An arginine sits on one of the strands of this binding site, directly before a phenylalanine in the adjoining loop, so the target offers a positive charge and an aromatic ring side by side. That target is a bacterial VOC domain-containing protein, and the binder is a helical minibinder of 69 residues. No experimental affinity data support what follows: the structures and the outcomes are all computed.

Target sequence: MNKTLFHLAFPVNNIEQTKAFYGEGLGCEIGRETRNSIIMNLYGHQIVAHVGQEPLTPQNGIYPRHFGLIFTSETDWETLLDRAQKKHLKFYQEPKRRFPSLPTEHRTFFLEDPFYNLLEFKYYCHPEAVFGCNEYAQVGDI

Starting binder: SSVLDMIDILFKVIAESQTESDYDDTSRKVQQELRDLGGDITREDVMQIAGKYLDSDEMLLFLRKLREN

In silico complex, binder last:
Amino acid sequence: MNKTLFHLAFPVNNIEQTKAFYGEGLGCEIGRETRNSIIMNLYGHQIVAHVGQEPLTPQNGIYPRHFGLIFTSETDWETLLDRAQKKHLKFYQEPKRRFPSLPTEHRTFFLEDPFYNLLEFKYYCHPEAVFGCNEYAQVGDI
Amino acid sequence: SSVLDMIDILFKVIAESQTESDYDDTSRKVQQELRDLGGDITREDVMQIAGKYLDSDEMLLFLRKLREN
Repeated sequence: MNKTLFHLAFPVNNIEQTKAFYGEGLGCEIGRETRNSIIMNLYGHQIVAHVGQEPLTPQNGIYPRHFGLIFTSETDWETLLDRAQKKHLKFYQEPKRRFPSLPTEHRTFFLEDPFYNLLEFKYYCHPEAVFGCNEYAQVGDI
Repeated sequence: SSVLDMIDILFKVIAESQTESDYDDTSRKVQQELRDLGGDITREDVMQIAGKYLDSDEMLLFLRKLREN
């Protein structure tokens, strides 16, 4: 478990807006930066924003791309939600509870950064739901 | 499956996953989006609507049900 950290690179258009959203907004610690890239600490994981040449356009819905975190503490999930609301971050989907009283019951919200990247932040009410429901072998087995 | 079957499955997923008050709100929004598209709704249109209102677990259930149909 402690032998690896998650690493993600994603596109942005502007380093200063990236710092505003991820640093001031989400509370990520800001790490090394160059003219066109910045390393940030998201709950101990390395995320790297790269200024790309490609135009960034809105995605219709949560596919094909989004990233984020599954919190193992409901209090930590609520703390981030409160911060996102107080910092007036843009919500792609408002906070909600899904599958109440079922094994996959969870709370979730989506944020949208200034570059149309979508972030999902989730808390499973039953920790085994993170991987355990996969005993159904493949998509469509339920 | 037909577009009508996809729409039916979408509402079934929302009914299974959401609280009563959230279901009412989501259903109203989905119905409005479908009305705004008019008469020539495509499978891609339904997928895009699903992606606006379903989270990742709801989408997984939706995709599973589509394969069964």

The arginine is the target's Arg98, and its neighbor is Phe99. In the starting model, the binder's Asp22 and Glu58 form salt bridges with Arg98, while its Ser17 lies against Phe99. The binder's Asp55, Ser56 and Asp57 meet a polar patch made up of the target's His106, Glu120, Lys122 and Tyr124. Each candidate makes one change to the best design so far, beginning with the starting binder.

## Glu58Thr

Checked computationally, Glu58Thr looks like a major downgrade in binding. Glu58, on the binder's helix 4, lies against the target's Arg98 and Phe99 and forms a salt bridge with the arginine. Threonine is shorter and neutral, so it cannot supply that charge pairing. The variant has no reliable predicted placement on the target, and the starting design stays.

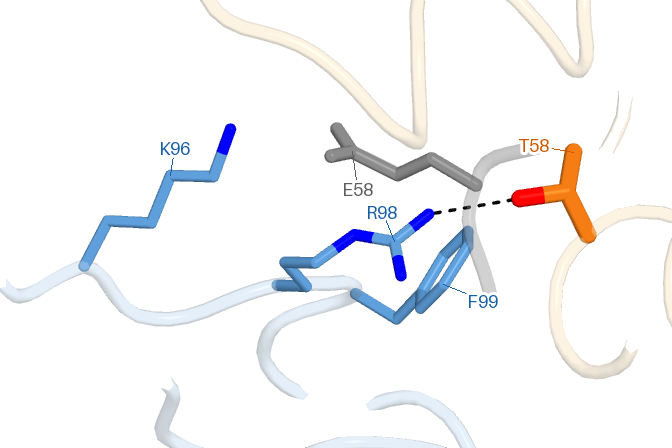
Glu58Thr near the target's Lys96, Arg98 and Phe99, with the old side chain in gray, the new one in orange and target residues in blue. Dashes in these pictures mark polar contacts in a single prediction; a bond that most other predictions lack is treated as absent in the text.

## Glu58Asp

With Glu58Asp, predicted binding drops sharply. Aspartate keeps the negative charge but holds it one carbon closer to the backbone, and the model cannot settle on a bound arrangement. Taken with the threonine result, this suggests that charge alone is insufficient. Glutamate's length probably lets it both reach Arg98 and rest against Phe99, so Glu58 remains.

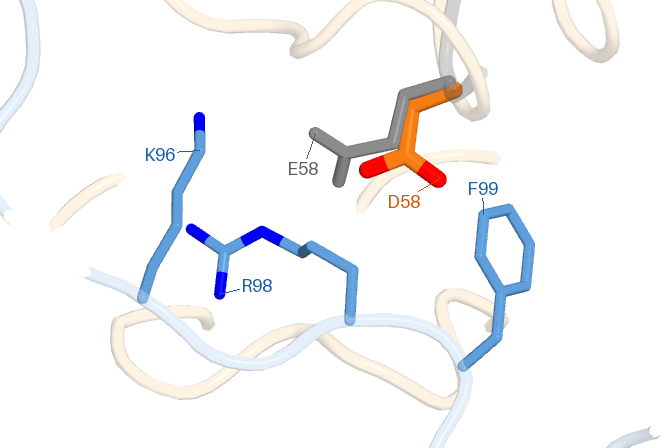
Glu58Asp overlaid on the earlier design's pose, with the target's Lys96, Arg98 and Phe99.

## Arg67Val

Once Arg67Val is in place, the binder is predicted to hold the target far more loosely. Arg67 sits near the end of helix 4 and has no lasting contact with the target, yet the valine variant yields no trustworthy complex. The contacts don't explain this, and the change is dropped.

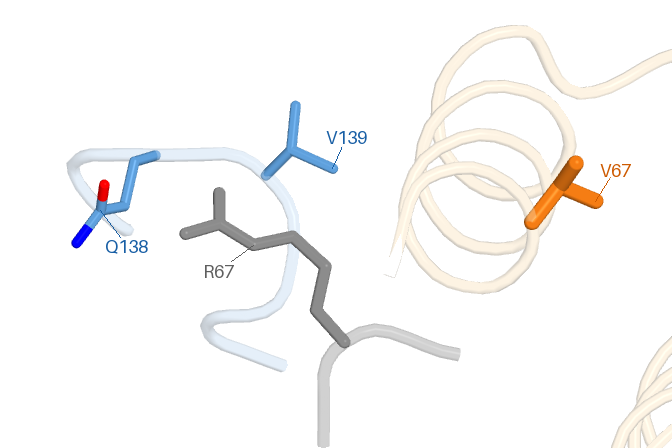
Arg67Val laid onto the earlier design's pose, near the target's Gln138 and Val139.

## Asp22Ser

With Asp22Ser, modelled binding comes out much weaker than for the best design so far. Asp22, on the binder's helix 2, forms a salt bridge with the target's Arg98. Serine is small and polar but uncharged, and with it the docking becomes uncertain. The likely lesson is that Glu58 cannot make up for a missing charge at position 22, so the aspartate stays.

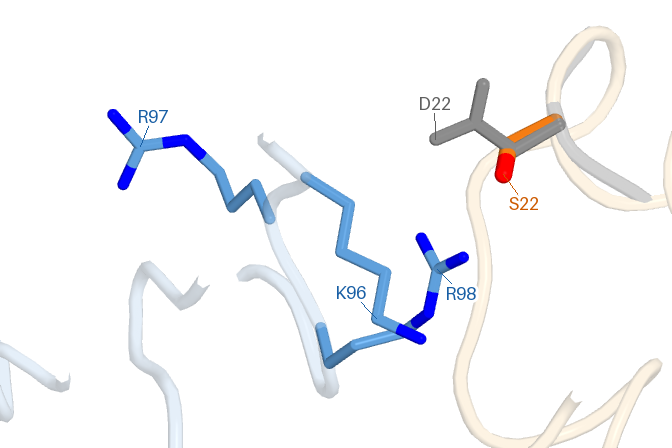
Asp22Ser superimposed on the earlier design's pose, beside the target's Lys96, Arg97 and Arg98.

## Arg67His

Introduce Arg67His and you get a steep decline in predicted binding. As with valine, no dependable bound structure emerges, although the arginine has no steady partner on the target to lose. Both replacements are shorter, largely or wholly uncharged, and less inclined to form a helix. Arg67 may therefore help through the binder's fold or overall charge, though that is only a guess. It stays.

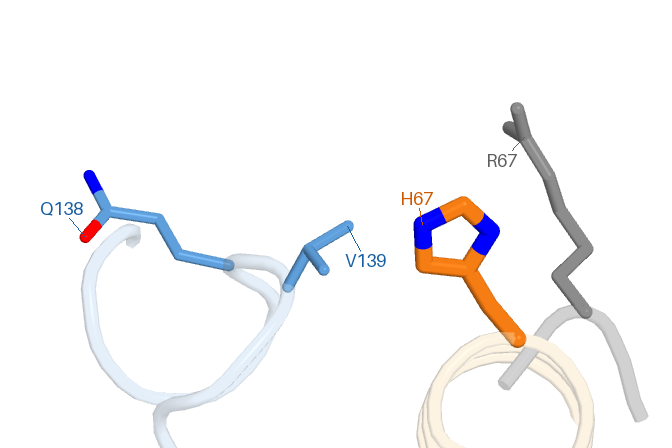
Arg67His shown with the target's Gln138 and Val139.

## Leu54Thr

On computation, Leu54Thr looks like a severe downgrade in binding. Leu54 lies in the binder's loop between helices 3 and 4, where its backbone makes a hydrogen bond to the target's Gln93. Threonine has the same backbone atoms, but the variant finds no convincing position on the target. Perhaps its hydroxyl is unwelcome where a nonpolar side chain used to sit. The change is set aside.

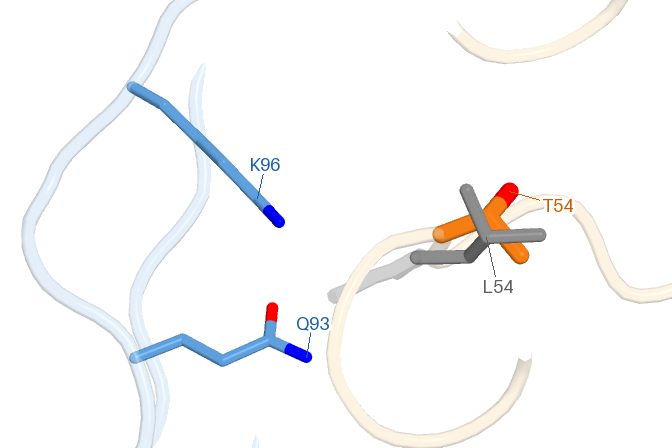
Leu54Thr placed on the earlier design's pose, with the target's Gln93 and Lys96.

## Lys52Glu

Under Lys52Glu, expected binding falls a long way. Lys52, near the end of the binder's helix 3, also makes a backbone hydrogen bond to the target's Gln93, and the glutamate variant cannot be docked with any certainty. That bond does not account for the result. One possibility is that a negative charge sits badly at the end of a helix, close to the binder's already acidic Asp55, Asp57 and Glu58. Lys52 is retained.

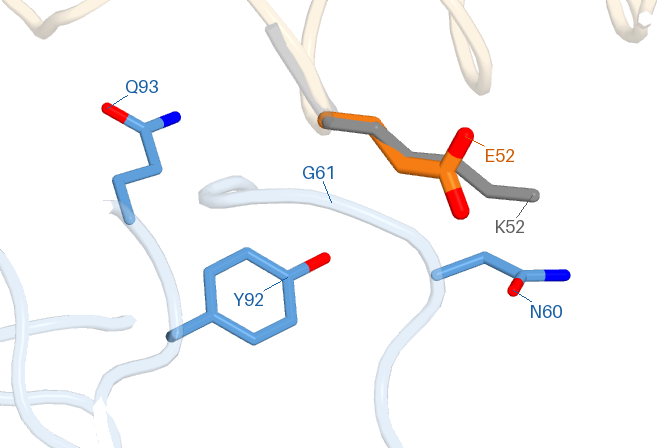
Lys52Glu overlaid on the earlier design's pose, near the target's Asn60, Gly61, Tyr92 and Gln93.

## Ser17Thr

Once Ser17Thr is adopted, the binder is predicted to grip the target more tightly. Ser17, at the end of helix 1, rests on the target's Phe99 and shares a backbone-to-backbone hydrogen bond with it. Threonine preserves both interactions and adds a methyl group, which may fit the ring more snugly or steady the local backbone.

The effects spread further. The binder's Met47 now touches the target's Tyr63, its Asp57 touches Phe99 and its Arg64 touches Gln138, while the backbone of its Ser56 gives up a hydrogen bond to Glu120. The whole binder seems to settle a little differently. This candidate becomes the best design so far, and Thr17 is carried forward.

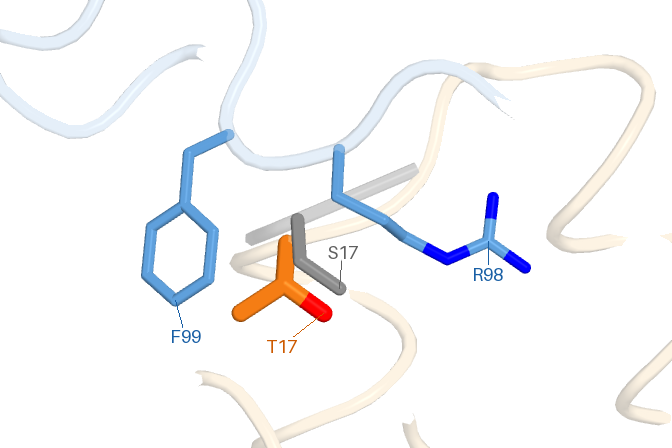
Ser17Thr next to the target's Arg98 and Phe99.

## Met47Ile

With Met47Ile, predicted binding comes out about equal to that of the best design so far. Met47, on the binder's helix 3, leans on the target's Tyr63, and isoleucine does the same. The ring appears content with either a flexible or a branched hydrophobic neighbor. With nothing gained, methionine stays.

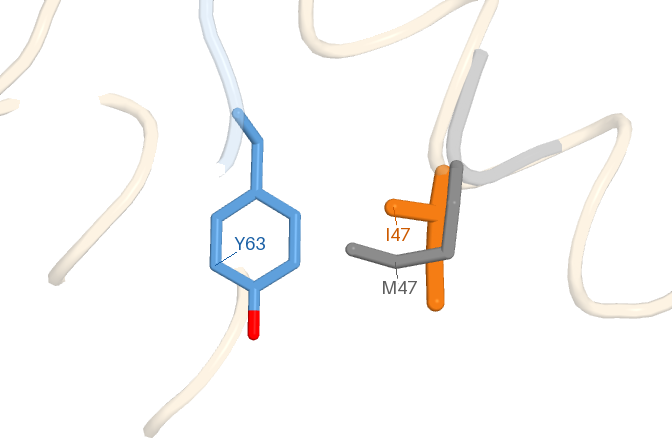
Met47Ile beside the target's Tyr63.

## Arg64Lys

Make the Arg64Lys change and the result is a large decline in modelled binding. Arg64, on helix 4, rests against the target's Gln138, whereas lysine finds no stable contact. The binder's Met47 also comes away from Tyr63. Since both side chains are positive, the difference probably lies in arginine's longer reach and broad, flat tip. Arg64 is kept.

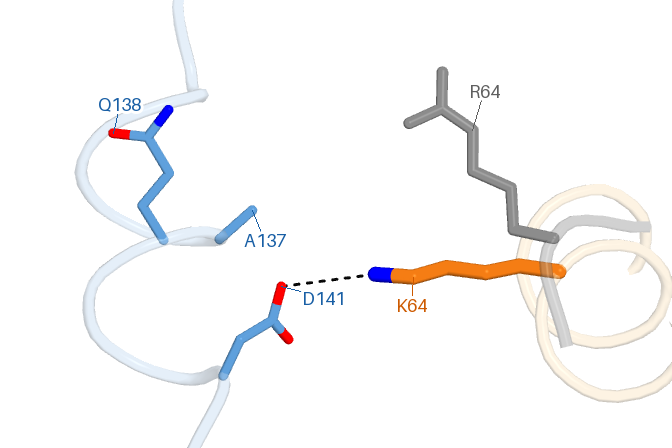
Arg64Lys with the target's Ala137, Gln138 and Asp141.

## Glu68Lys

Checked in silico, Glu68Lys looks like a downgrade in binding. Position 68 is at the far end of the binder's helix 4, and neither residue engages the target consistently. However, Arg64, one turn earlier, loses its contact with the target's Gln138. Glutamate at that spacing could pair with the arginine and help position it, while lysine would repel it, but this is inference. Glu68 stays.

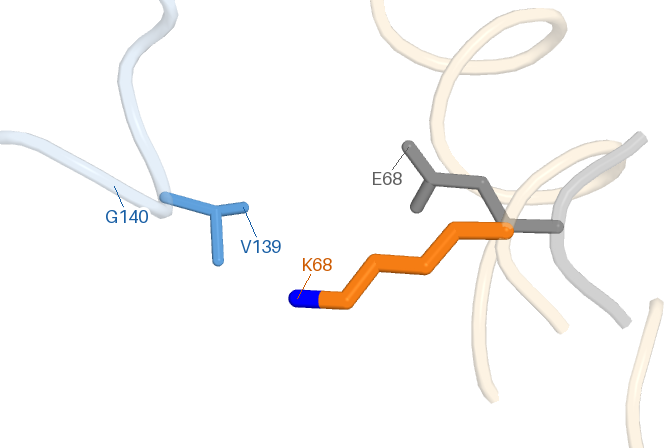
Glu68Lys near the target's Val139 and Gly140.

## Lys12Arg

What Lys12Arg does to predicted binding is lower it. This helix 1 position has no regular contact with the target before or after, and its charge is unchanged. Even so, the binder's Met59 and Leu63 lift off the target's Tyr63, and Arg64 leaves Gln138. Those losses along helix 4 fit the decline, though it is unclear how the swap causes them. The change is not kept.

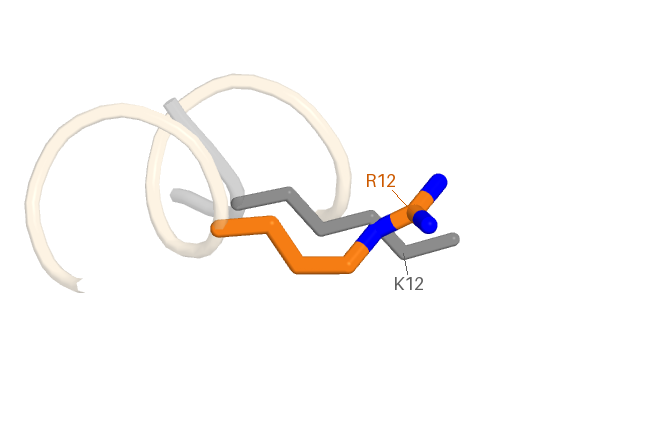
Lys12Arg, with no target residue near enough to be drawn.

## Leu54Gln

With Leu54Gln installed, the binder is expected to bind much more loosely. Glutamine puts a polar amide on the loop residue whose backbone bonds to the target's Gln93, and the model no longer places the binder reliably. Threonine and glutamine differ in size and shape, so their shared polarity is a plausible cause of trouble. Glutamine is discarded.

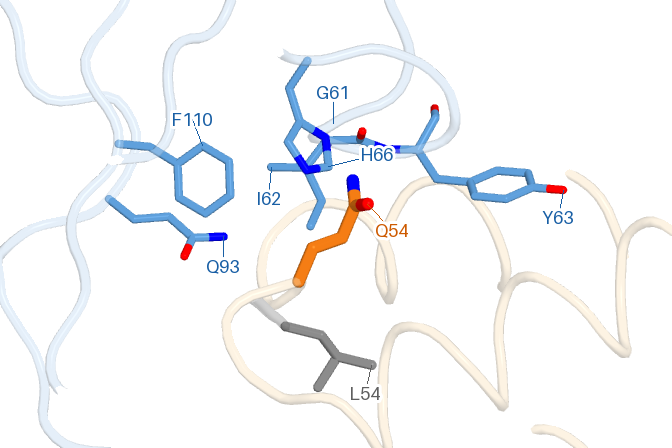
Leu54Gln laid onto the earlier design's pose, with target residues including Ile62, Tyr63, Gln93 and Phe110.

## Leu54Val

With Leu54Val, computed binding comes out stronger than for the best design so far. The backbone hydrogen bond to the target's Gln93 persists and no new contact appears, so the contacts alone don't explain the gain.

The comparison with threonine is instructive. The two have nearly the same shape, but valine carries a methyl where threonine has a hydroxyl. Across leucine, threonine, glutamine and valine, the position seems to need a nonpolar side chain, and the compact one may seat the loop better. Val54 joins Thr17 in the best design so far.

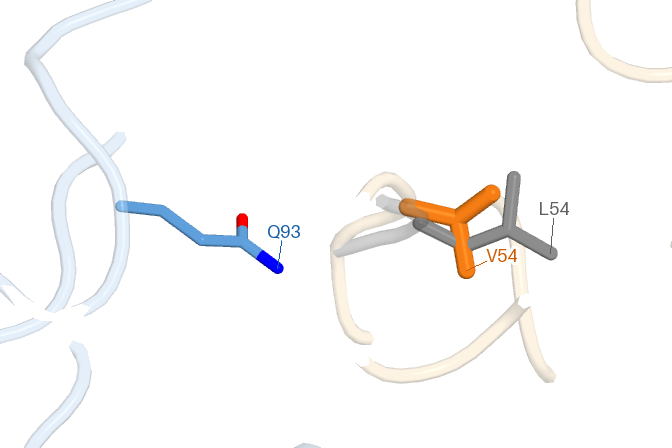
Leu54Val alongside the target's Gln93.

## Asp22Phe

Bring in Asp22Phe and predicted binding suffers a heavy decline. In the best design so far, the binder's Asp22 lies against the target's Lys96 and forms salt bridges with both Lys96 and Arg98. An aromatic ring can sometimes pair with positive side chains, but here the variant has no credible bound pose. Small serine and bulky phenylalanine fare similarly, which points to the lost charge more than to size. Asp22 remains.

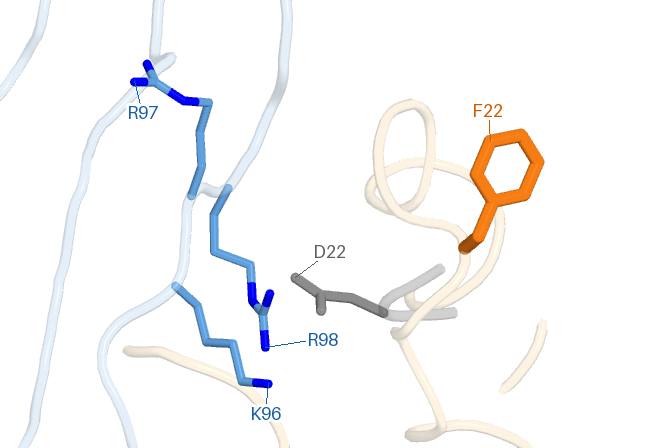
Asp22Phe superimposed on the earlier design's pose, with the target's Lys96, Arg97 and Arg98.

## Gln48Asn

In the computed comparison, Gln48Asn looks like a wash. Gln48, on the binder's helix 3, touches the target's Asn60, and the shorter amide still reaches it. The binder's Leu61 also picks up a contact with Gln138, to no clear benefit. Side-chain length seems to matter less here than at position 58, and glutamine stays.

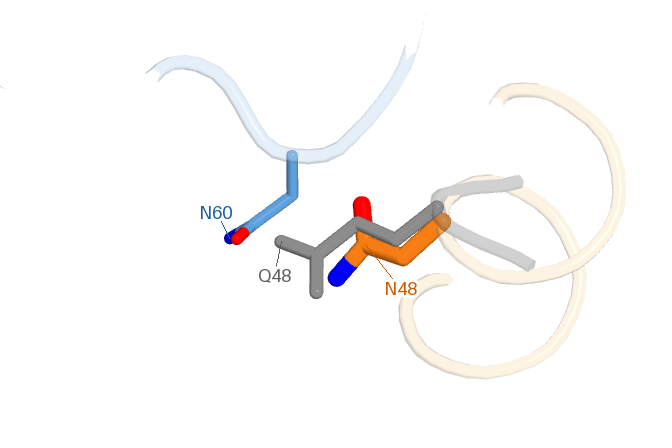
Gln48Asn beside the target's Asn60.

## Gln18Glu

With Gln18Glu, modelled binding goes down markedly. Gln18, in the binder's loop after helix 1, lies against the target's Arg98. Glutamate does too, but it forms no salt bridge there.

The surrounding network rearranges. The binder's Asp22 loses its salt bridges to Lys96 and Arg98, and Met47 leaves Tyr63. In exchange, Asp55 pairs with Arg98, and the binder's Gln48 and Ser56 make hydrogen bonds to the target's Asn60 and His66, respectively. These gains evidently fall short. Another acid probably crowds the negative charges already around the arginine, so Gln18 is kept.

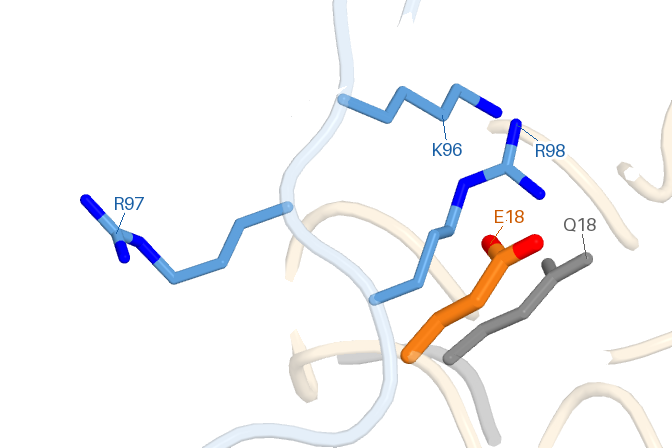
Gln18Glu with the target's Lys96, Arg97 and Arg98.

## The resulting design

The best design overall carries Ser17Thr and Leu54Val. It is predicted to bind far better than the starting binder, and its interface is modelled with confidence.

Final binder: SSVLDMIDILFKVIAETQTESDYDDTSRKVQQELRDLGGDITREDVMQIAGKYVDSDEMLLFLRKLREN

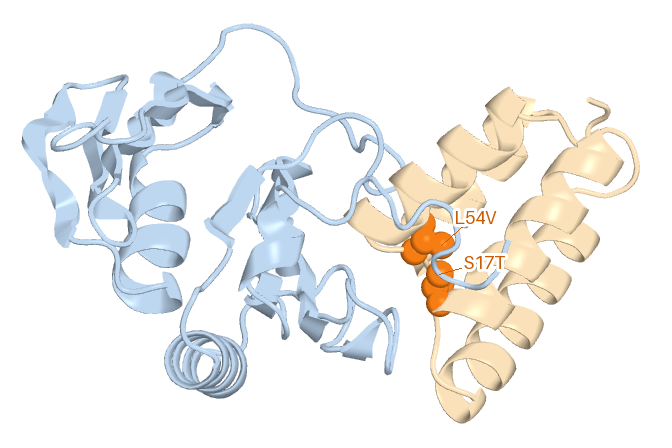
The whole final complex, with the target in pale blue, the binder in pale orange and the side chains that differ from the start as orange spheres.

## What this target wants

The predictions favor a particular arrangement around the target's Arg98: a full-length glutamate at binder position 58, an aspartate at 22 that also pairs with Lys96, and a neutral glutamine at 18. Beside them, the target's Phe99 is better served by threonine than serine at binder position 17.

At binder position 54, whose backbone bonds to the target's Gln93, the models prefer a compact nonpolar side chain, with valine the best tried. The binder's Asp55, Ser56 and Asp57 then engage the target's His106, Glu120, Lys122 and Tyr124, although these binder positions are untested. The target's Tyr63 takes hydrophobic partners at binder positions 47, 59 and 63. There is some freedom at 47, where methionine and isoleucine both serve, and at 48, where either amide does. Position 64, which ends up against the target's Ala137, favors arginine over lysine.

The predictions argue against shortening Glu58, removing the charge at 22, adding an acid at 18 or 52, or making 54 polar. They also favor keeping the binder's Lys12, Arg67 and Glu68, since even a residue with no steady target contact can be costly to replace.